# Designing a minibinder for methylmalonyl-CoA epimerase

An arginine sits in a loop of bacterial methylmalonyl-CoA epimerase, offering a binder both a charged tip to pair with and a long stem to lean against. Around it lies a site built largely from loops, where leucines, a proline and a phenylalanine mingle with charged side chains.

The target sequence: MKPMRLHHVGIIMPSMEKAEAFMDQFRLETDYMEYVEAYHAHCLFTKYGKDESPVELIIPTEGVLTEFRNGKGGLHHIAFEVEDVEKARREFEDKGLEMLEKEAVPGAGGIIVNFLRPRYGFGVLVEFVEQKN

The starting design, a 92-residue minibinder: SDDDDDSEEQKAKNKKASEGALEEAKKLKATFKKLKKKSKQTKDEADDLEKRISKLIDKIKKELKSGKNKPNENEMLLYGLRNEVYDDFGNQ

Modelled complex:
Amino acid sequence: MKPMRLHHVGIIMPSMEKAEAFMDQFRLETDYMEYVEAYHAHCLFTKYGKDESPVELIIPTEGVLTEFRNGKGGLHHIAFEVEDVEKARREFEDKGLEMLEKEAVPGAGGIIVNFLRPRYGFGVLVEFVEQKN
Amino acid sequence: SDDDDDSEEQKAKNKKASEGALEEAKKLKATFKKLKKKSKQTKDEADDLEKRISKLIDKIKKELKSGKNKPNENEMLLYGLRNEVYDDFGNQ
């Protein structure tokens, strides 16, 4: 199995205005944005150069993500790219490391994702991303 | 989502996950009680956070009792509370 590559860092923003301010401050530009039903959130990915990773700005509209850090938002997760997210789930579960979703979930931009249960992430919420070609 | 799955196998997995989340939430509450003694945060802020941790503990206990466990939601709530405990009250 290849070493995992960092796909993105996810940051919860309490509003679109805050996401825009964040991007302005760090000279980031929207690559694309899509509403993700599974997480009740607008997920915005920033433009990035070759061999770089984007930031994901997450603007939740309802549900548990709106409560993160008492509504303040902030750094939420890191994501590793895998070739096959279901295979990764089975391999991790064989080691007793369960993922959150029973089946992989559609993310923004045609990716499919799952998360390691937070208790297994050494204090970090870890996502696995399969990028579709 | 796991919420719509009524299989006995899935119910057992959900229960096991809920039991784990309960244990971690209890540990977080104990850790927070130690951290708030050293914190520069106000009493109101510390009381509010402790109450929210306790509310999650009670929610999980109720779900375990009824057998209708929603561990994914609770684990994500716990993750957020852990971030508040260590980022706002802890000097790790």

All the structures and binding outcomes here come from computation, not measurement.

At the start, the binder's third helix makes most of the contact. Its Asn72 and Glu75 engage that arginine, the target's Arg117, while its Met76, Leu77 and Tyr79 cover hydrophobic surface. In each round, a script applies changes to the best design so far, the incumbent.

## The third helix and its flanks

Round 1 tries Lys61Arg + Asn72Asp + Met76Phe, and affinity is estimated to be far lower than the incumbent's. Beforehand, Asn72 hydrogen-bonds to the target's Arg117 and Leu100 backbone, Met76 rests on target Leu100 and Leu125, and Lys61 makes no lasting contact. Afterward, the binder cannot be placed reliably. Aspartate lacks asparagine's side-chain hydrogen-bond donor, and phenylalanine is stiffer than methionine, so either could be responsible.

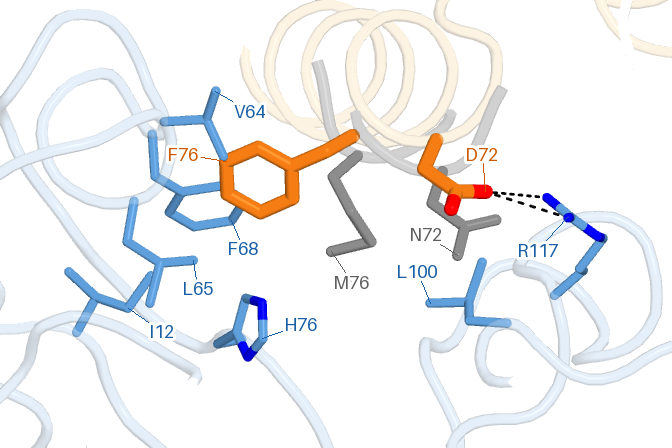
Met76Phe and Asn72Asp, with old side chains in gray, new ones in orange, and target residues including Phe68, Leu100 and Arg117 in blue. Here and below, any dashes link polar atoms that lie close in one sampled model; some don't hold up in repeat predictions, and the text doesn't count them.

In round 2, the predicted effect of Arg52Val is neutral. Arg52, on the second helix, lies against target Asn70, which the shorter valine only grazes. Meanwhile, the binder's Glu84 and Asp88 gain salt bridges to target Lys72, possibly offsetting the loss. A tie leaves the incumbent in place.

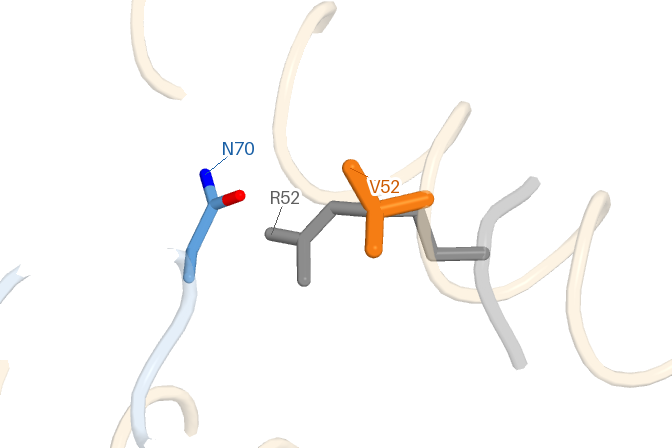
Arg52Val beside target Asn70.

Round 3 brings Gln10Glu, which matches the incumbent in computed binding. This first-helix glutamine hardly reaches target Lys102, whereas glutamate settles against it and forms a salt bridge. The bridge may gain little because both charges are already comfortable in water.

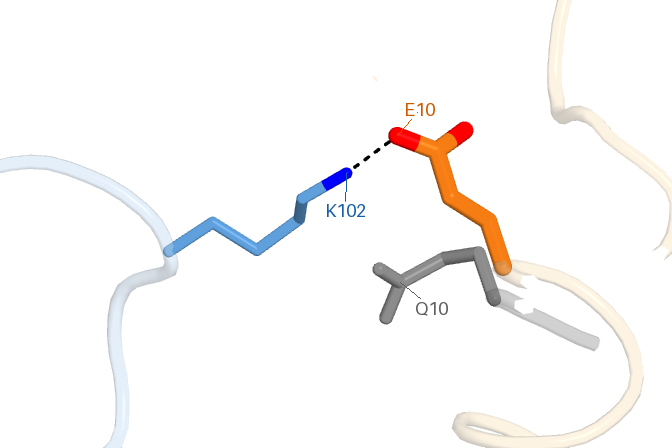
Gln10Glu beside target Lys102.

In round 4, the modelled affinity of Glu24Gln + Glu75Phe + Leu77Lys comes out far behind. In the incumbent, Glu24 on the first helix brushes target Arg119, Glu75 pairs with target Arg117, and Leu77 covers target Val64 and Glu67. The variant has no trustworthy bound arrangement. Removing acids near arginines and putting a charge on a hydrophobic contact could both hurt, but this round cannot separate them.

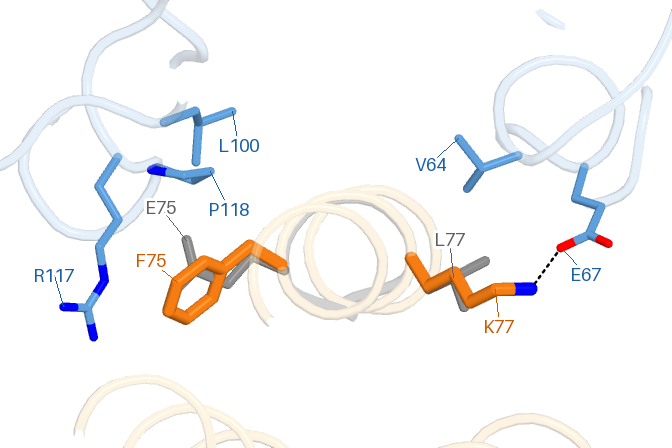
Glu75Phe and Leu77Lys with target Val64, Glu67, Leu100, Arg117 and Pro118.

Round 5 combines Asp2Phe + Arg52Glu + Glu84Arg, and predicted affinity is compromised. Position 2, in the binder's N-terminal tail, has no stable contact either way, and position 52 lets go of target Asn70. On the third helix, Glu84 leans on target Arg69 and hydrogen-bonds to the Asn70 backbone, whereas its replacement merely rests against Asn70. A positive charge near Arg69 may be unwelcome, though that change is not tested alone.

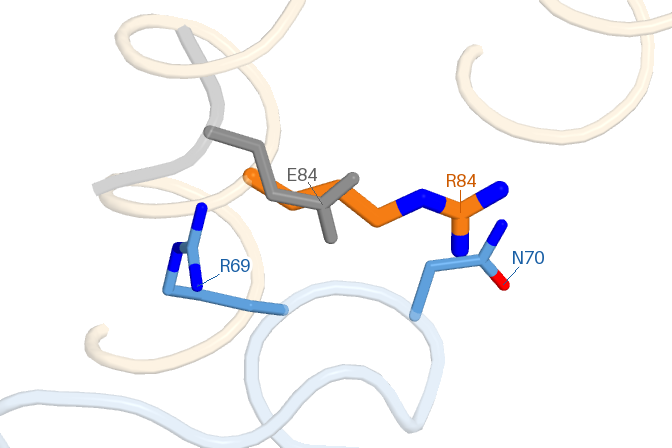
Glu84Arg with target Arg69 and Asn70.

## Around the target's Pro118 and Phe68

In round 6, Glu75Trp is predicted to make a worse binder. The glutamate lies along target Arg117 and forms a salt bridge with it. Tryptophan settles against target Pro118 and Arg119 instead, and its broad ring apparently does not repay the lost charge pair.

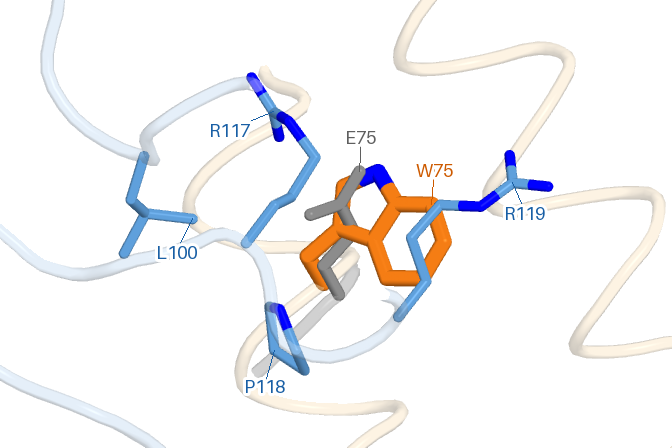
Glu75Trp with target Leu100, Arg117, Pro118 and Arg119.

Round 7 tries Glu75Thr, whose affinity is estimated to be lower than the incumbent's. Threonine touches target Leu100 and Pro118 but also gives up the bridge to Arg117. With both a large and a small neutral residue falling short, the likely requirement at position 75 is negative charge.

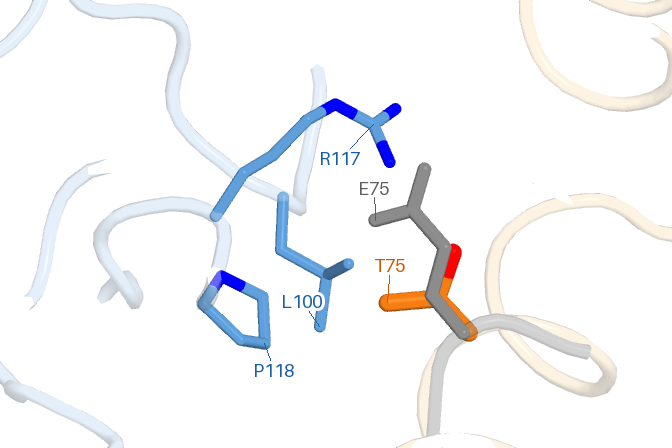
Glu75Thr with target Leu100, Arg117 and Pro118.

In round 8, Tyr79Val has a neutral effect on computed binding. Tyrosine spans target Phe68, Pro118 and Leu125 and hydrogen-bonds to the backbones of target His76 and Leu125, while valine keeps only Pro118. Gains elsewhere may compensate: the binder's Ala17 meets target Arg117, its Met76 reaches Pro118, and its Asp88 pairs with target Lys72. The incumbent keeps its tyrosine, but a well-connected residue is not necessarily indispensable.

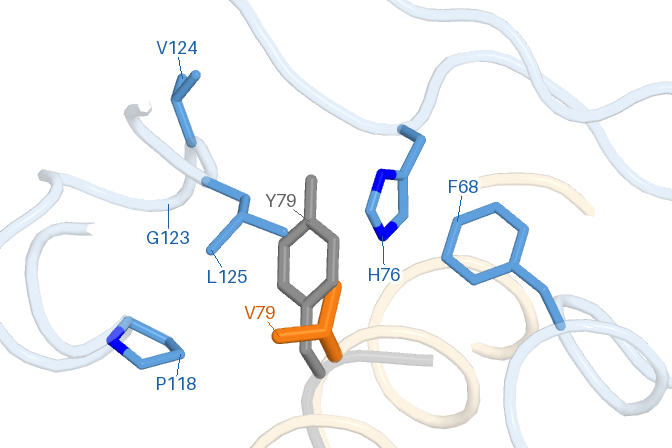
Tyr79Val with target residues including Phe68, His76, Pro118 and Leu125.

Round 9 brings Ala17Leu + Asp48Gly + Gly80Lys, which is predicted to underperform the incumbent by a wide margin. The original residues, one on each helix, only skim target Arg117, Asn70 and Phe68, respectively. No dependable complex emerges for the variant. Lysine might crowd a hydrophobic spot, or glycine might loosen the second helix, but the cause is unresolved.

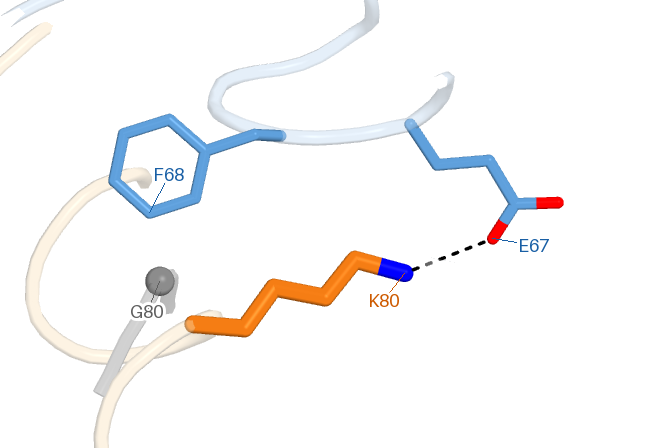
Gly80Lys with target Glu67 and Phe68.

In round 10, the modelled affinity of Ala17Lys + Gly80Trp + Asp88Gln comes out behind. Lys17 forms a salt bridge with target Glu98, Trp80 presses against target Val64, Leu65, Phe68 and His76, and Gln88 loses the aspartate's faint contact with target Arg69 and Lys72.

The binder also shifts. Despite new contacts elsewhere, its Asn72 loses the hydrogen bond to target Arg117, and its Tyr79 leaves Phe68 and His76. Tryptophan may be displacing its neighbors, although the changes are not tested separately.

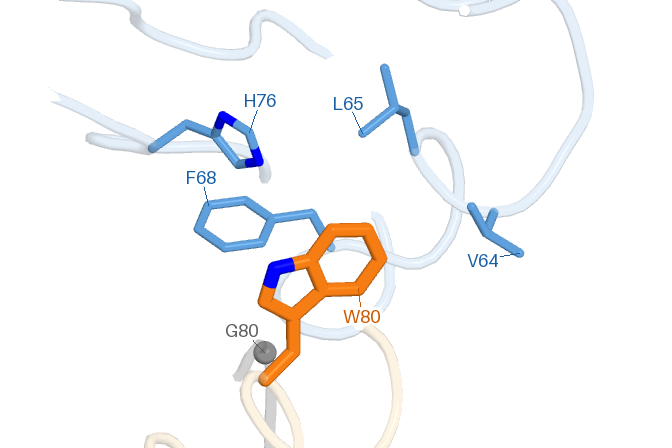
Gly80Trp with target Val64, Leu65, Phe68 and His76.

## Along the first helix

Round 11 tries Ala17Asn, and predicted affinity is improved. Where alanine only grazes target Arg117, asparagine lies against it and hydrogen-bonds to target Glu98 and Arg119. An amide both donates and accepts hydrogen bonds, which probably suits a spot between an acid and a base. The binder also gains salt bridges from Glu75 to target Arg119 and from Asp88 to target Lys72. Ala17Asn joins the incumbent.

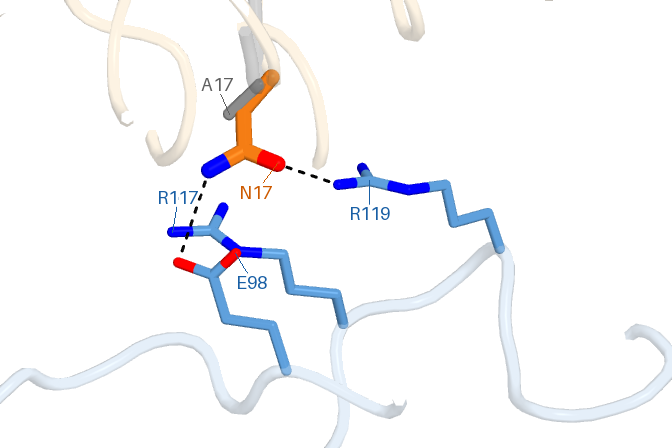
Ala17Asn with target Glu98, Arg117 and Arg119.

In round 12, Gln10Gly is expected to leave binding essentially unchanged. Gln10 now rests on target Lys102, and glycine removes that contact. In possible compensation, the binder's Ser1 backbone hydrogen-bonds to target Glu101 and its Lys13 meets target Glu98. The incumbent stays as it is.

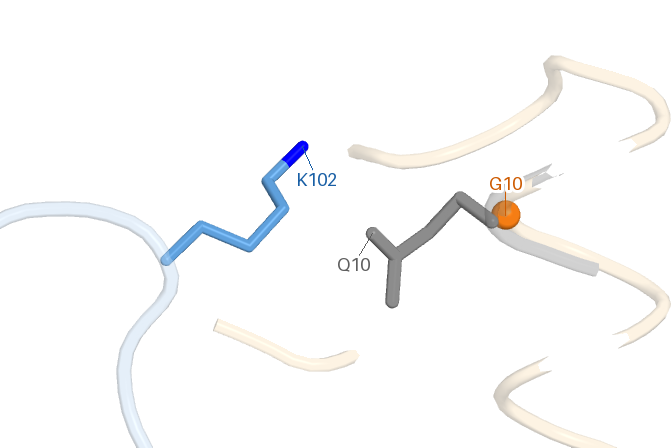
Gln10Gly beside target Lys102.

Round 13 brings Gly20Leu, with affinity estimated to be higher than the incumbent's. Glycine makes no lasting contact, whereas leucine lies against target Arg119. That arginine also gains a hydrogen bond with the binder's Asn17 backbone and a salt bridge with its Glu24, suggesting that leucine steadies it among polar partners. Farther away, the binder's Glu84 stops leaning on target Asn70, and its Asp88 releases target Lys72. Gly20Leu is carried forward with Ala17Asn.

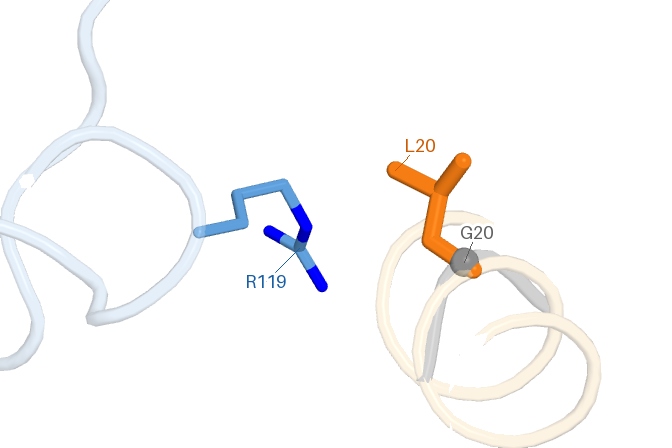
Gly20Leu beside target Arg119.

## The N-terminal tail

In round 14, the predicted effect of Asp2Ser is neutral. Neither residue holds on to the target, and the return of the bridge from binder Asp88 to target Lys72 brings no clear benefit. The variant is set aside.

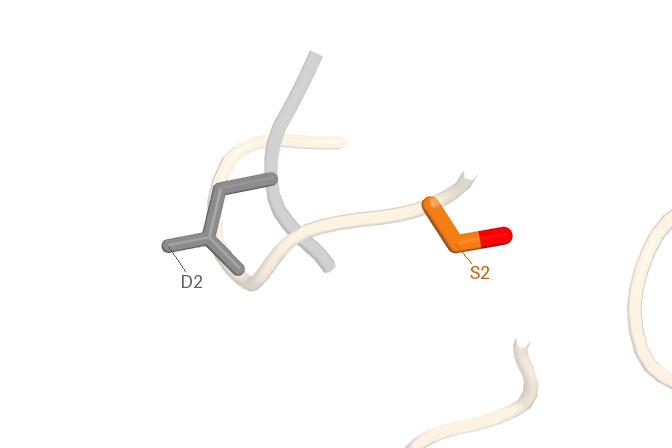
Asp2Ser, with the old binder laid onto the new pose and no target residue close enough to draw.

Round 15 combines Asp2Ser + Asp6Pro + Gln10Gly, which outperforms the incumbent in computed binding. Ser2 now nestles against target Glu101, hydrogen-bonding to it through both backbone and side chain, and also bonds to the target's Lys102 backbone. Positions 6 and 10 give up their contact with Lys102. The binder's Asn72 gains a hydrogen bond to Glu101, and its Glu75 and Met76 reach target Pro118.

Shedding acids may ease the tail's approach to Glu101, while proline and glycine may redirect the chain. Asp2Ser and Gln10Gly each tie when tried singly, and Asp6Pro is never tried alone, so the credit belongs to the set. All three are kept.

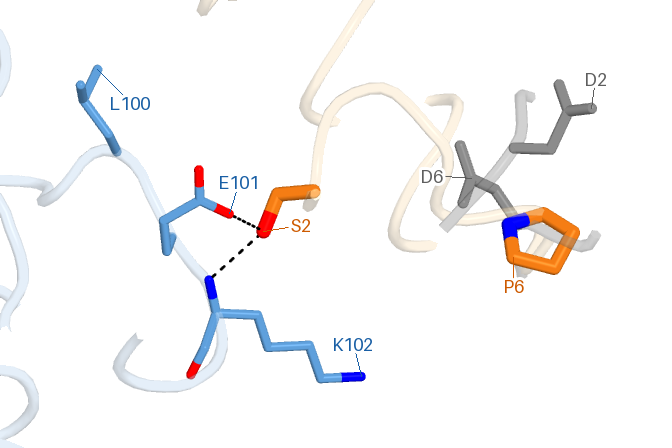
Asp2Ser and Asp6Pro with target Leu100, Glu101 and Lys102, the old binder laid onto the new pose.

## The outer surface and the rim

In round 16, the modelled affinity of Ala30Lys + Lys61Glu + Asn69Thr comes out even, and the incumbent stands. These binder positions lie on the first helix, the second helix and a loop. None engages the target before or after, which probably explains why their charges matter so little.

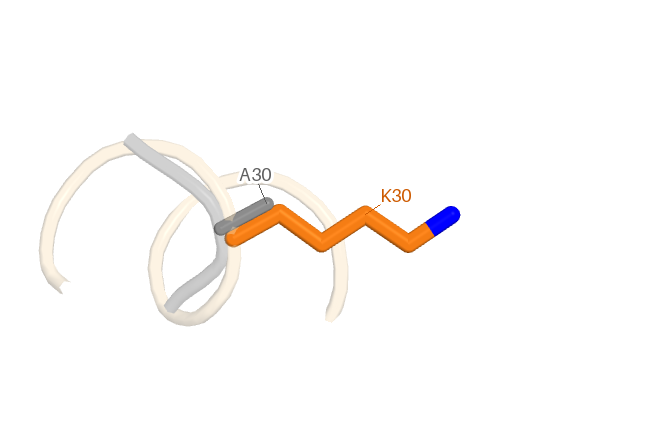
Ala30Lys, with no target residue near enough to draw.

Round 17 tries Asn83Val, and predicted affinity is about unaltered. This third-helix asparagine rests on target Phe68. The more hydrophobic valine also reaches target Arg69, which gains a salt bridge with binder Asp88. However, the binder loses Glu24's bridge to target Arg119, Met76's contact with target Pro118 and Tyr79's bond to the target's Leu125 backbone. Gains and losses seem to cancel, and Asn83 stays.

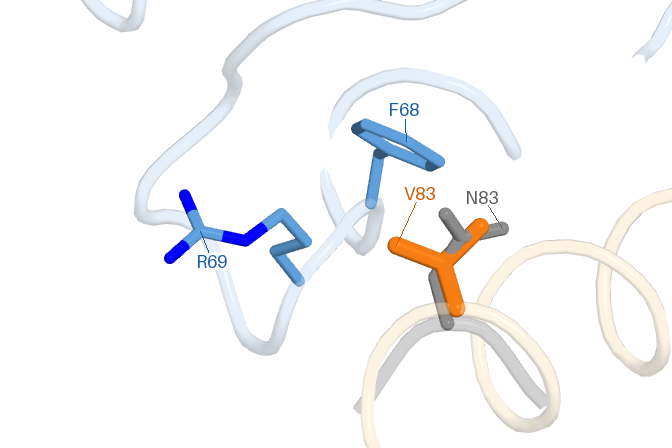
Asn83Val with target Phe68 and Arg69.

In round 18, Ser54Asp is predicted to make an equivalent binder. Neither side chain at this second-helix position has a steady partner on the target, and the change is not kept.

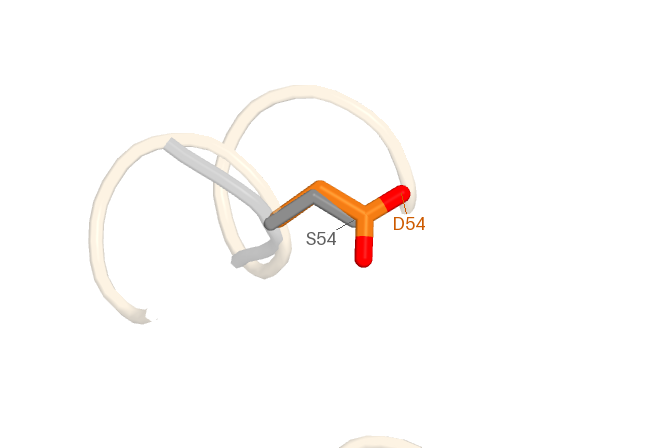
Ser54Asp, with no target residue within drawing distance.

## The whole interface

The best design is the one from round 15, carrying Asp2Ser + Asp6Pro + Gln10Gly + Ala17Asn + Gly20Leu. Its interface is confidently modelled, and it is predicted to bind far better than the starting design.

Its sequence: SSDDDPSEEGKAKNKKNSELALEEAKKLKATFKKLKKKSKQTKDEADDLEKRISKLIDKIKKELKSGKNKPNENEMLLYGLRNEVYDDFGNQ

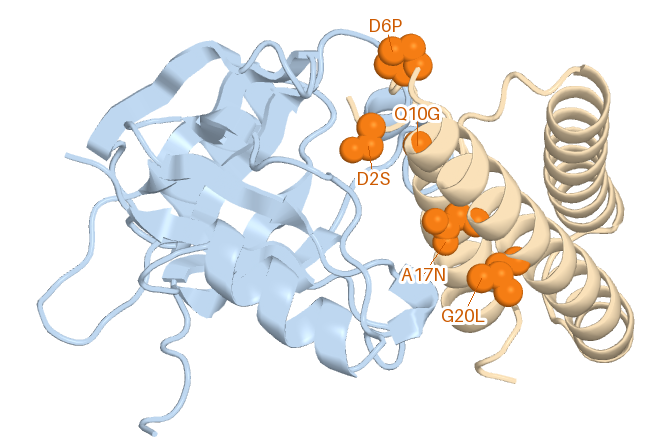
The whole final complex, with the target in pale blue, the binder in pale orange and side chains that differ from the start as orange spheres.

The predictions favor a binder that surrounds the target's Arg117 and Arg119. That means glutamate at binder position 75, an amide at 17 that also reaches target Glu98, and a hydrophobic side chain such as leucine at 20, with Glu24 alongside. They also favor Ser2, Pro6 and Gly10 as a set, with the tail lying against target Glu101.

On the third helix, the favored design keeps Asn72 for hydrogen bonding, Met76 and Leu77 for hydrophobic contact, a tiny Gly80, and an acidic Glu84 near target Arg69. That guidance is less certain, because these positions change only in combinations. Position 79 accepts valine as well as tyrosine, and positions 52 and 83 tolerate valine too.

The clearest thing to avoid, by these predictions, is removing the charge at position 75. Bulk at 80 and positive charge at 77 or 84 are also suspect, while changes confined to surfaces away from the target offer no expected gain.